Substitutions at the interface of an antibody Fv with an Acidobacteriota host attachment protein

A lysine, set among helical turns between an arginine and a tyrosine, marks the site this antibody Fv addresses on the host attachment protein of an Acidobacteriota bacterium. None of these binders has been made or assayed; all structures and binding effects are computed.

Target sequence, possibly a single domain: MNHKVGIWIDHKKAVIVSASAGGVTAKTLESEVGPHARYSGPHDSGGEKKYEDRHDQHLDQYYDEVISQLGQPEALLIFGPGEAKLQLRERLSRSKILYERIVGIETTDKLTDPQIVAKVKEHYGIER

Starting Fv: VH: QVQLVQSGAEVKKPGSSVKVSCKASGYTSIFDDSNWVRQAPGQGLEWMGWIDPYFDVAYYNPKFKGRVTITADKSTSTAYMELSSLRSEDTAVYYCARYSLSSDMQYWGQGTTVTVSS VL: DIVMTQSPDSLAVSLGERATINCRSSQSILAKFGIYFLEWYQQKPGQPPKLLIYKASNRASGVPDRFSGSGSGTDFTLTISSLQAEDVAVYYCFHDSPYSSTFGGGTKVEIK

Backbone model:
């Protein structure tokens, strides 16, 4: 059966809504790394660019965990209030098939879990 | 610390098949794809196909139409490429390559020489 | 299918001088959200290829700053700003696609 996914995401959590002919489910993943953690400075190995790249490793792990939970979607909608949706898209660009299946990236305010589920259902035309 | 180790060189007769293995050591990831690339002596690189273990789907260069099969065994972190109905022009070095999302790095096997001679 | 055409086939450049390699696709390879899945590889004799550039202009980890990629649409360029002895190799462009991927024919770079 066709498997369609919508993700509400910010730097603290992701709500993954999976829809198929058998119904709609939702799963929440929380970031293990606080979005406001002070940058403690990785080792200076000779470049500011390397320094900044290492700072982002914790968010990359969070995005990889989100990606691991998507199953095999035929369509992927990404939405949320801030930069996390764009950072997730950047991470997804390293996966050829998932990137091609992104159907939208939308800015929204913070939403409750029921509102997130409703938005995904509305986007894919799913009643009930 | 991540290494891709391919099976050893093979000498084959025309019409037979060869199956090359590519084992990853040092980690396990469900997102590591497996690409296969070959290079005939004195020639350029030729993409053969890939398998995405996340989707469990393989795609192939149409040039090989039906002669190549790429599979992966996640429990052993090993990918396989089998080329059937071998011809002398299939003599080449065969490489596997993987992109690891967890390390954000690309890794290549050492290459497997396959010689097809009558 | 998309054909990737490299030029020149070979290039001789003096140490410390600039080397420029071109790659042209038979049609636009622009993907969703403005991304070009265009890569550059370096291969030395008896070695597997090494990724230098991904997404047309991003240097892979550990690649020296003298390597840069550019281009859009159908025309892409690898530039080595100051050729070093260790840069003698064959360079390949590659269009990475989920359904069918394609290497260019390669460009051999030598010291003049």
């Amino acid at each position: 059966m066709n498997h369609k996914v919508g993700i509400w995401i910010d730097h603290k959590k992701a709500v993954i809504v999976s829809a198929s002919a058998g119904g709609v489910t939702a799963k929440t993943l929380e970031s293990e790394v606080g979005p406001h953690a002070r940058y403690s400075g990785p080792h200076d190995s000779g470049g500011e660019k390397k320094y900044e790249d290492r700072h982002d490793q914790h968010l990359d792990q969070y995005y990889d965990e989100v990606i691991s939970q998507l199953g095999q979607p035929e369509a992927l909608l990404i939405f949320g209030p801030g930069e996390a949706k764009l950072q997730l898209r950047e991470r997804l660009s390293r996966s050829k098939i998932l990137y091609e299946r992104i159907v939208g990236i939308e800015t929204t305010d913070k939403l409750t879990d029921p509102q997130i589920v409703a938005k995904v259902k509305e986007h894919y035309g799913i009643e009930r | 610390q991540v290494q891709l180790v391919q099976s050893g060189a093979e000498v084959k007769k025309p019409g037979s098949s060869v199956k090359v293995s590519c084992k990853a050591s040092g980690y396990t990831s469900i997102f590591d794809d497996s690409n296969w690339v070959r290079q005939a002596p004195g020639q350029g690189l030729e993409w053969m196909g890939w398998i995405d273990p996340y989707f469990d789907v393989a795609y192939y260069n149409p040039k090989f139409k039906g002669r190549v099969t790429i599979t992966a065994d996640k429990s052993t972190s090993t990918a396989y490429m089998e080329l059937s109905s071998l011809r002398s022009e299939d003599t080449a070095v065969y490489y596997c390559a993987r992109y690891s999302l967890s390390s954000d790095m690309q890794y290549w096997g050492q290459g497997t020489t396959v010689t097809v001679s009558s | 299918d998309i054909v990737m055409t490299q030029s020149p086939d070979s290039l001789a450049v003096s140490l410390g001088e600039r080397a420029t390699i071109n790659c042209r696709s038979s049609q636009s390879i622009l993907a969703k959200f403005g991304i070009y899945f265009l890569e550059w590889y370096q291969q030395k004799p008896g070695q597997p290829p090494k990724l230098l550039i991904y997404k047309a202009s991003n240097r892979a980890s550990g690649v020296p700053d003298r390597f840069s990629g550019s281009g859009s649409g159908t025309d892409f360029t690898l530039t080595i700003s100051s050729l070093q002895a260790e840069d003698v190799a064959v360079y390949y462009c590659f269009h990475d696609s989920p359904y069918s991927s394609t290497f260019g024919g390669g460009t051999k770079v030598e010291i003049k």

Numbering is sequential along each chain. Antibody residues are labelled HC (heavy chain) or LC (light chain); unlabelled residues, including that lysine, Lys96, are the target's. Each step modifies the template, the best design so far.

Step 1 combines HC Asn35Arg, HC Asp52Glu and LC Phe33Leu. HC Asn35 grazes Lys96, HC Asp52 rests on Ile97, and LC Phe33 lies against Arg89, Tyr99, Ile102 and Ile105. Given these substitutions, the model would expect greatly diminished binding. No reliable pose emerges, so contacts cannot explain the loss.

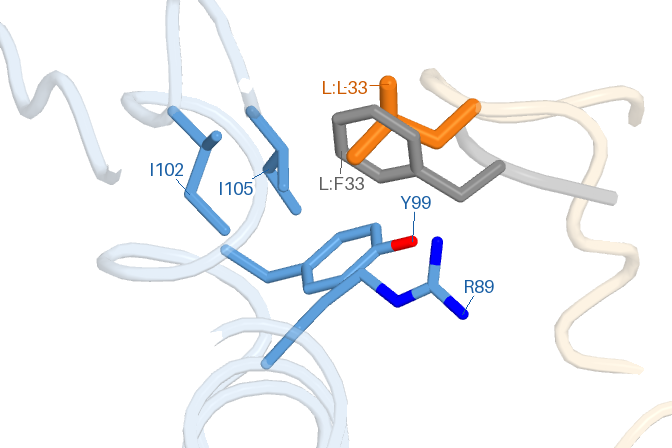
LC Phe33Leu near Arg89, Tyr99, Ile102 and Ile105, with the old side chain gray, the new one orange and target residues blue. The close-ups each come from a single predicted structure, whose polar contacts are dashed; some don't hold up in repeat predictions, and the text doesn't count them.

Step 2 makes HC Phe31Val and LC Phe33Tyr, Ser97Trp and Pro98Tyr. HC Phe31 covers Ile67 and Ser68, and LC Phe33 the Tyr99 patch. In CDR-L3, the LC Ser97 backbone hydrogen-bonds to Lys96, while LC Pro98 touches Lys96 and Glu100. The variant's predicted affinity is far lower than the template's. Its placement is again uncertain; crowding around Lys96 is one possible cause.

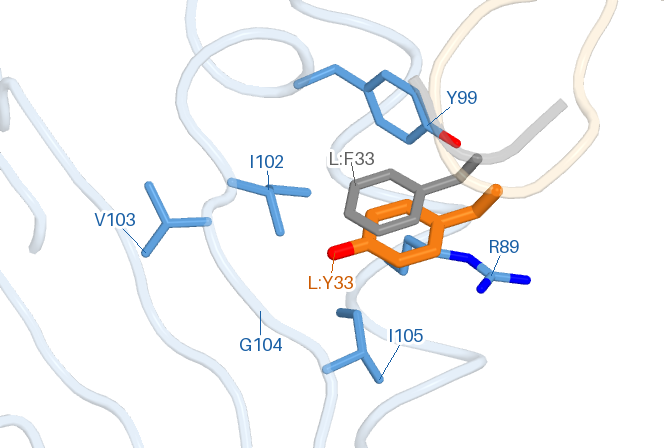
LC Phe33Tyr with Arg89, Tyr99 and Ile102 through Ile105.

Step 3 introduces LC Phe33Ile alone, replacing the CDR-L1 ring over Tyr99 and its neighbours. With it, predicted binding comes out about equal to the template's. The pose shifts, the isoleucine retains only Tyr99, and LC Lys32 loses Glu100 and Ile102. New hydrogen bonds from HC Tyr27 and HC Ser29 to Asp64 may compensate. The template is unchanged.

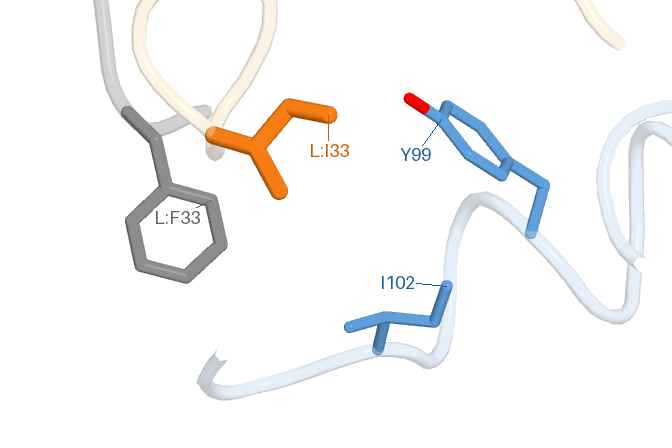
LC Phe33Ile beside Tyr99 and Ile102, with the old binder overlaid on the new pose.

Step 4 brings HC Phe31Tyr, Tyr99Arg and Leu101Phe. HC Phe31 contacts Ile67 and Ser68. In CDR-H3, HC Tyr99 hydrogen-bonds to Arg94, and HC Leu101 leans on Arg94 while its backbone bonds to Arg91. The model would expect improved binding, and this variant becomes the template. The HC Phe101 backbone now bonds to Arg94, but HC Tyr31 has no persistent contact and HC Arg99 approaches the like-charged Lys96. The phenylalanine is a plausible contributor, though it is not isolated.

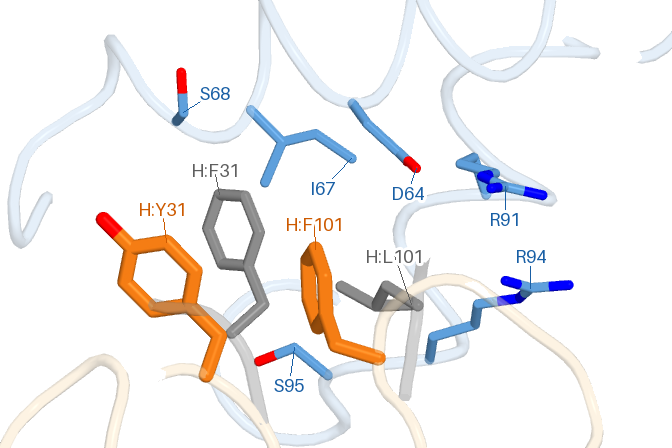
HC Leu101Phe and Phe31Tyr among Asp64, Ile67, Ser68, Arg91, Arg94 and Ser95.

Step 5 is HC Phe55His, in CDR-H2, where the phenylalanine spans Gln72, Ile97, Leu98 and Arg101 and bonds to Gln72 through its backbone. Predicted affinity is similar to that of the template, which stays. The smaller, more polar ring keeps only Gln72, while HC Tyr31 gains Ser68. The contacts do not fully explain this tolerance.

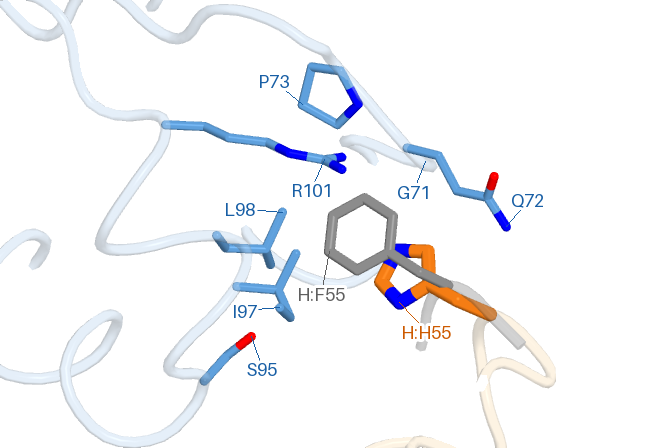
HC Phe55His near Gln72, Ile97, Leu98 and Arg101.

Step 6 joins HC Tyr59Ile, Phe101Ile and Ser103Leu with LC Phe33Arg. HC Tyr59 meets Ile97, HC Phe101 bonds to Arg94, HC Ser103 skims Arg94, and LC Phe33 occupies its usual patch. Modelled binding comes out much weaker than for the template. In a shifted pose, HC Ile101 moves to Glu90 and Ser93, HC Ile59 and HC Leu103 find no lasting partner, and LC Lys32 loses bonds to Tyr99 and Glu100. LC Arg33 makes only glancing contact, perhaps because a cation suits a largely nonpolar patch beside Arg89 poorly.

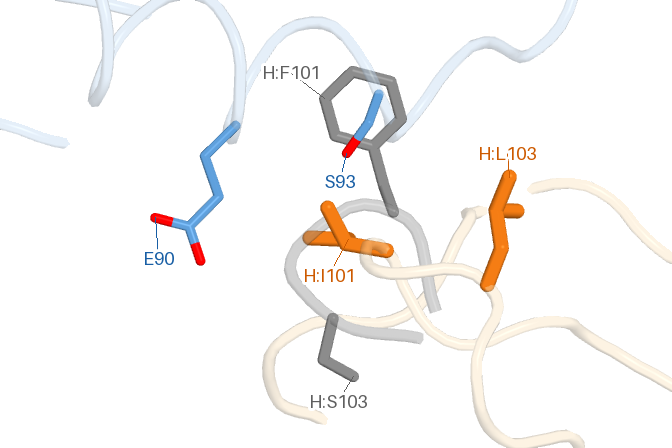
HC Phe101Ile and Ser103Leu with Glu90 and Ser93, the old binder overlaid on the new pose.

Step 7 is LC Pro98Leu, at a proline that now touches Lys96, Ile97 and Glu100. Given this substitution, the model would expect improved binding, and it enters the template. Leucine keeps the same partners, while HC Tyr54 trades Ile67 and Leu98 for packing against Gln72, and HC Tyr59 leaves Ile97. The longer side chain may cover Ile97 and the aliphatic stem of Lys96 more fully.

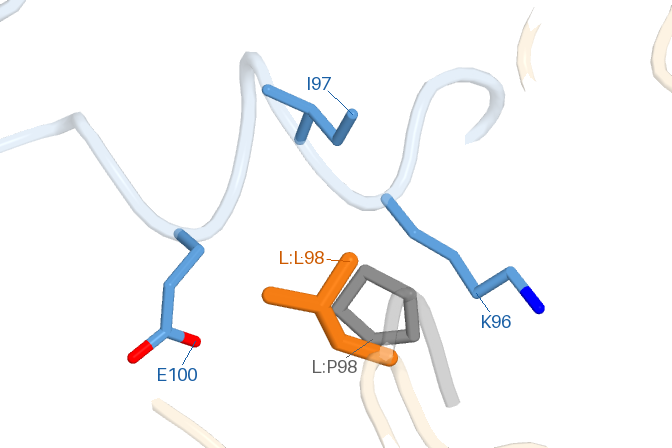
LC Pro98Leu against Lys96, Ile97 and Glu100.

Step 8 is HC Ser102Leu, at a CDR-H3 serine whose backbone bonds to Arg91 and Arg94. The variant's predicted affinity is far lower than the template's. The leucine meets Asp64 and keeps the Arg91 bond but not the Arg94 bond; HC Phe101 also leaves Ser95, and LC Asp96 loses packing on Lys96. In this background the added bulk appears to unsettle the loop.

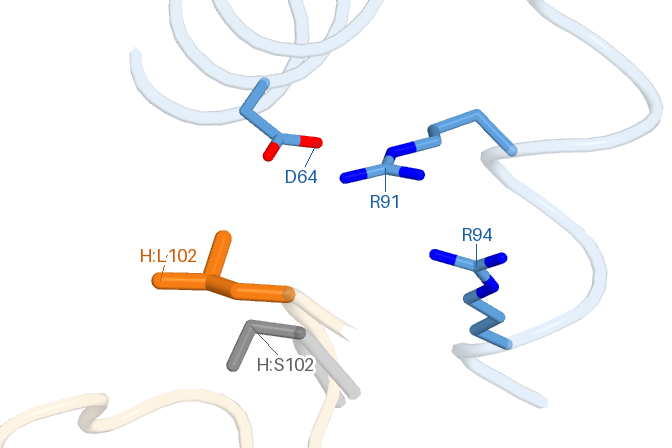
HC Ser102Leu with Asp64, Arg91 and Arg94.

Step 9 comprises HC Phe101Trp and LC Lys32Arg, Ser97Glu and Ser101Leu. HC Phe101 lies against Ile67, Arg94 and Ser95, and LC Lys32 bonds to Tyr99 and the Glu100 and Ile102 backbone. LC Ser97 bonds to Lys96, which LC Ser101 only brushes. Computed binding comes out much weaker than for the template. The pose shifts, with the tryptophan relocating to Ser93, Lys96, Tyr99 and Glu100, and LC Glu97 lacking the Lys96 bond. LC Arg32 gains a salt bridge to Glu100, apparently too little to offset the rearrangement.

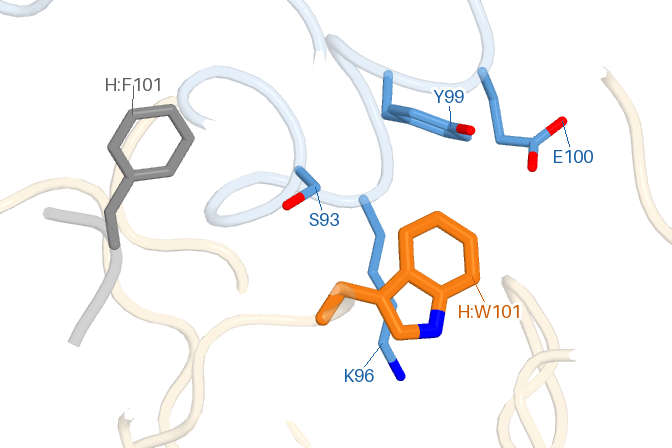
HC Phe101Trp beside Ser93, Lys96, Tyr99 and Glu100, with the old binder overlaid on the new pose.

Step 10 makes HC Tyr54His, HC Val57Leu and LC Ser97Thr. HC Tyr54 packs against and bonds to Gly71 and Gln72, HC Val57 grazes Ile97, and LC Ser97 holds Lys96. The model would expect greatly diminished binding. The new residues preserve those hydrogen bonds, and the leucine settles on Ile97. However, the pose shifts and CDR-H3 loses Ile67 and backbone bonds to Arg91 and Arg94, which may account for the decline.

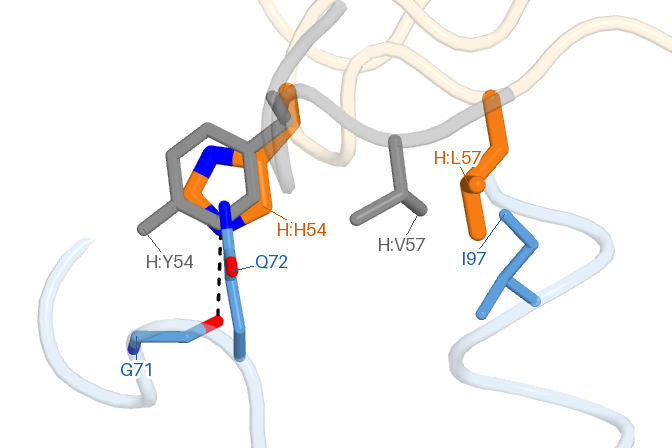
HC Tyr54His and Val57Leu with Gly71, Gln72 and Ile97.

Step 11 is HC Phe55Leu, removing the ring over Gln72, Ile97, Leu98 and Arg101. Predicted affinity is lower than the template's. Leucine reaches only Gln72 and Ile97, and neighbouring HC Tyr54 loses Gly71. Since histidine is tolerated, a flat ring may matter more here than hydrophobicity.

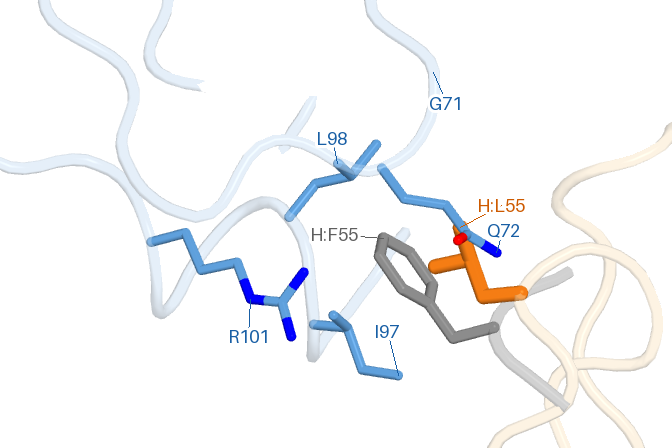
HC Phe55Leu near Gly71, Gln72, Ile97, Leu98 and Arg101.

Step 12 combines HC Phe55Trp, Phe101Asp and Asp104Lys. The phenylalanines occupy the Gln72 and Arg94 regions respectively, and HC Asp104 lightly touches Arg94. Modelled binding comes out weaker than for the template. In a shifted pose the tryptophan keeps Gln72, Ile97 and Arg101 and bonds to Ser95, whereas HC Asp101 makes only marginal contacts and HC Lys104 no stable ones. Disengagement of CDR-H3 from Arg94 is the likelier cause.

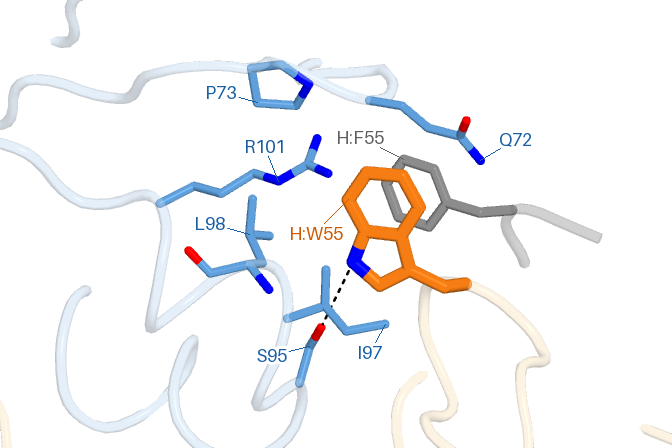
HC Phe55Trp with Gln72, Ser95, Ile97, Leu98 and Arg101.

Step 13 makes HC Asp33Ser, Asp52Ala and Ser102Leu, plus LC Ser100Leu. HC Asp33 skims Lys96, HC Asp52 rests on Ile97, HC Ser102 bonds to Arg91 and Arg94, and LC Ser100 has no regular partner. The model would expect improved binding, and all four enter the template. Unlike in step 8, HC Leu102 keeps the backbone bond to Arg94. HC Ser33 and LC Leu100 stay off the target, HC Ala52 only brushes Ile97, and HC Val57 closes onto it. Removing a carboxylate beside nonpolar Ile97 may help, but no single substitution can be credited.

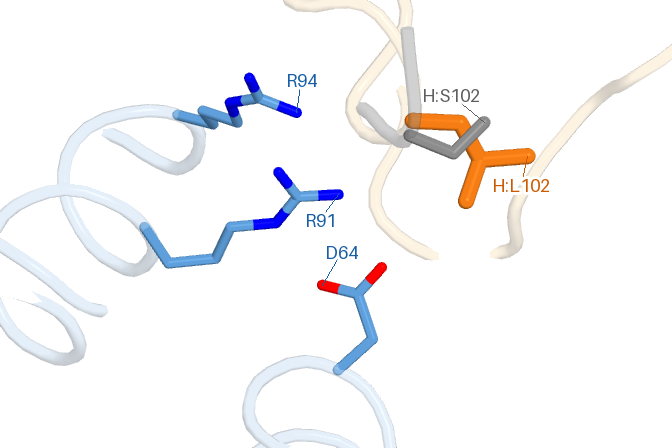
HC Ser102Leu alongside Asp64, Arg91 and Arg94.

Step 14 joins HC Asp56Gly and Phe101Ile with LC Ser97Tyr and Leu98Ile. HC Asp56 has no consistent contact, HC Phe101 covers Ile67, Arg94 and Ser95, LC Ser97 bonds to Lys96, and LC Leu98 spans Lys96, Ile97 and Glu100. Predicted affinity is lower than the template's. HC Gly56 remains unengaged, HC Ile101 packs only against Ser95, LC Ile98 misses Glu100, and the LC 97 and HC 102 backbone bonds disappear. These losses probably add up.

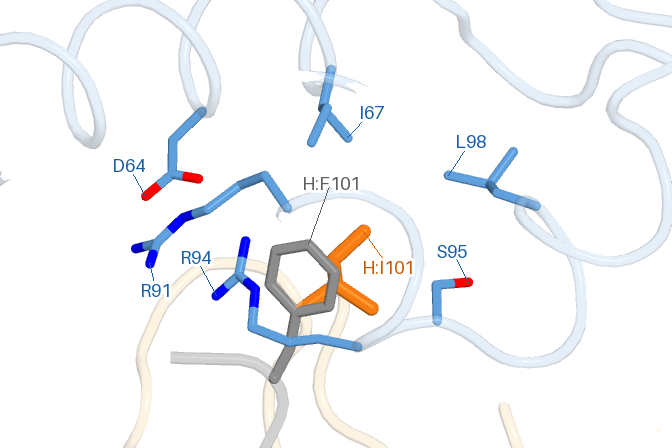
HC Phe101Ile with Ile67, Arg91, Arg94 and Ser95.

The best design is that of step 13, which also carries the substitutions of steps 4 and 7. It is predicted to bind far better than the starting Fv, with a confidently modelled interface.

Final Fv: VH: QVQLVQSGAEVKKPGSSVKVSCKASGYTSIYDSSNWVRQAPGQGLEWMGWIAPYFDVAYYNPKFKGRVTITADKSTSTAYMELSSLRSEDTAVYYCARRSFLSDMQYWGQGTTVTVSS VL: DIVMTQSPDSLAVSLGERATINCRSSQSILAKFGIYFLEWYQQKPGQPPKLLIYKASNRASGVPDRFSGSGSGTDFTLTISSLQAEDVAVYYCFHDSLYLSTFGGGTKVEIK

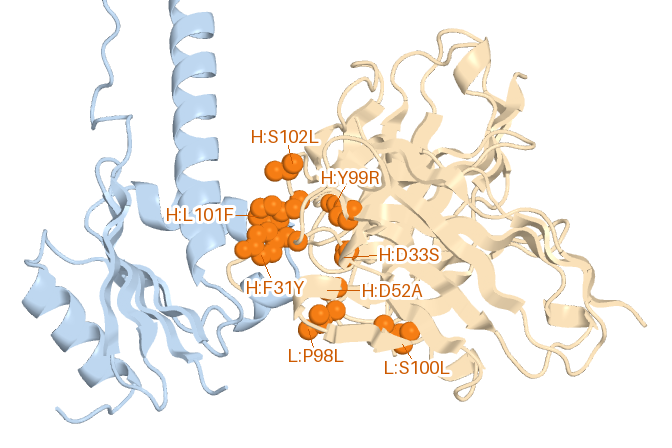
The final complex, with the target pale blue, the binder pale orange and side chains that differ from the start as orange spheres.

The predictions favor a binder that holds Arg94 through the backbone of HC 101 and HC 102, with phenylalanine at HC 101 reaching Ile67. Around Lys96 they favor the LC Asp96 salt bridge, the LC Ser97 backbone bond and leucine at LC 98. Ile97 and the Gly71–Gln72 loop suit nonpolar and ring side chains, as at HC Trp50, Tyr54, Phe55 and Val57. The best design also retains LC Phe33 and Phe37 on Tyr99, although isoleucine is tolerated at LC 33, along with LC Lys32 on the Glu100 and Ile102 backbone and LC Lys55 paired with Glu90.

The predictions disfavor leucine at HC 55, and leucine at HC 102 without its accompanying substitutions. Replacements of HC Phe101 or LC Ser97 also fare poorly, though only ever in combination. Above all, they argue against gaining a local contact at the cost of displacing CDR-H3 from Arg94.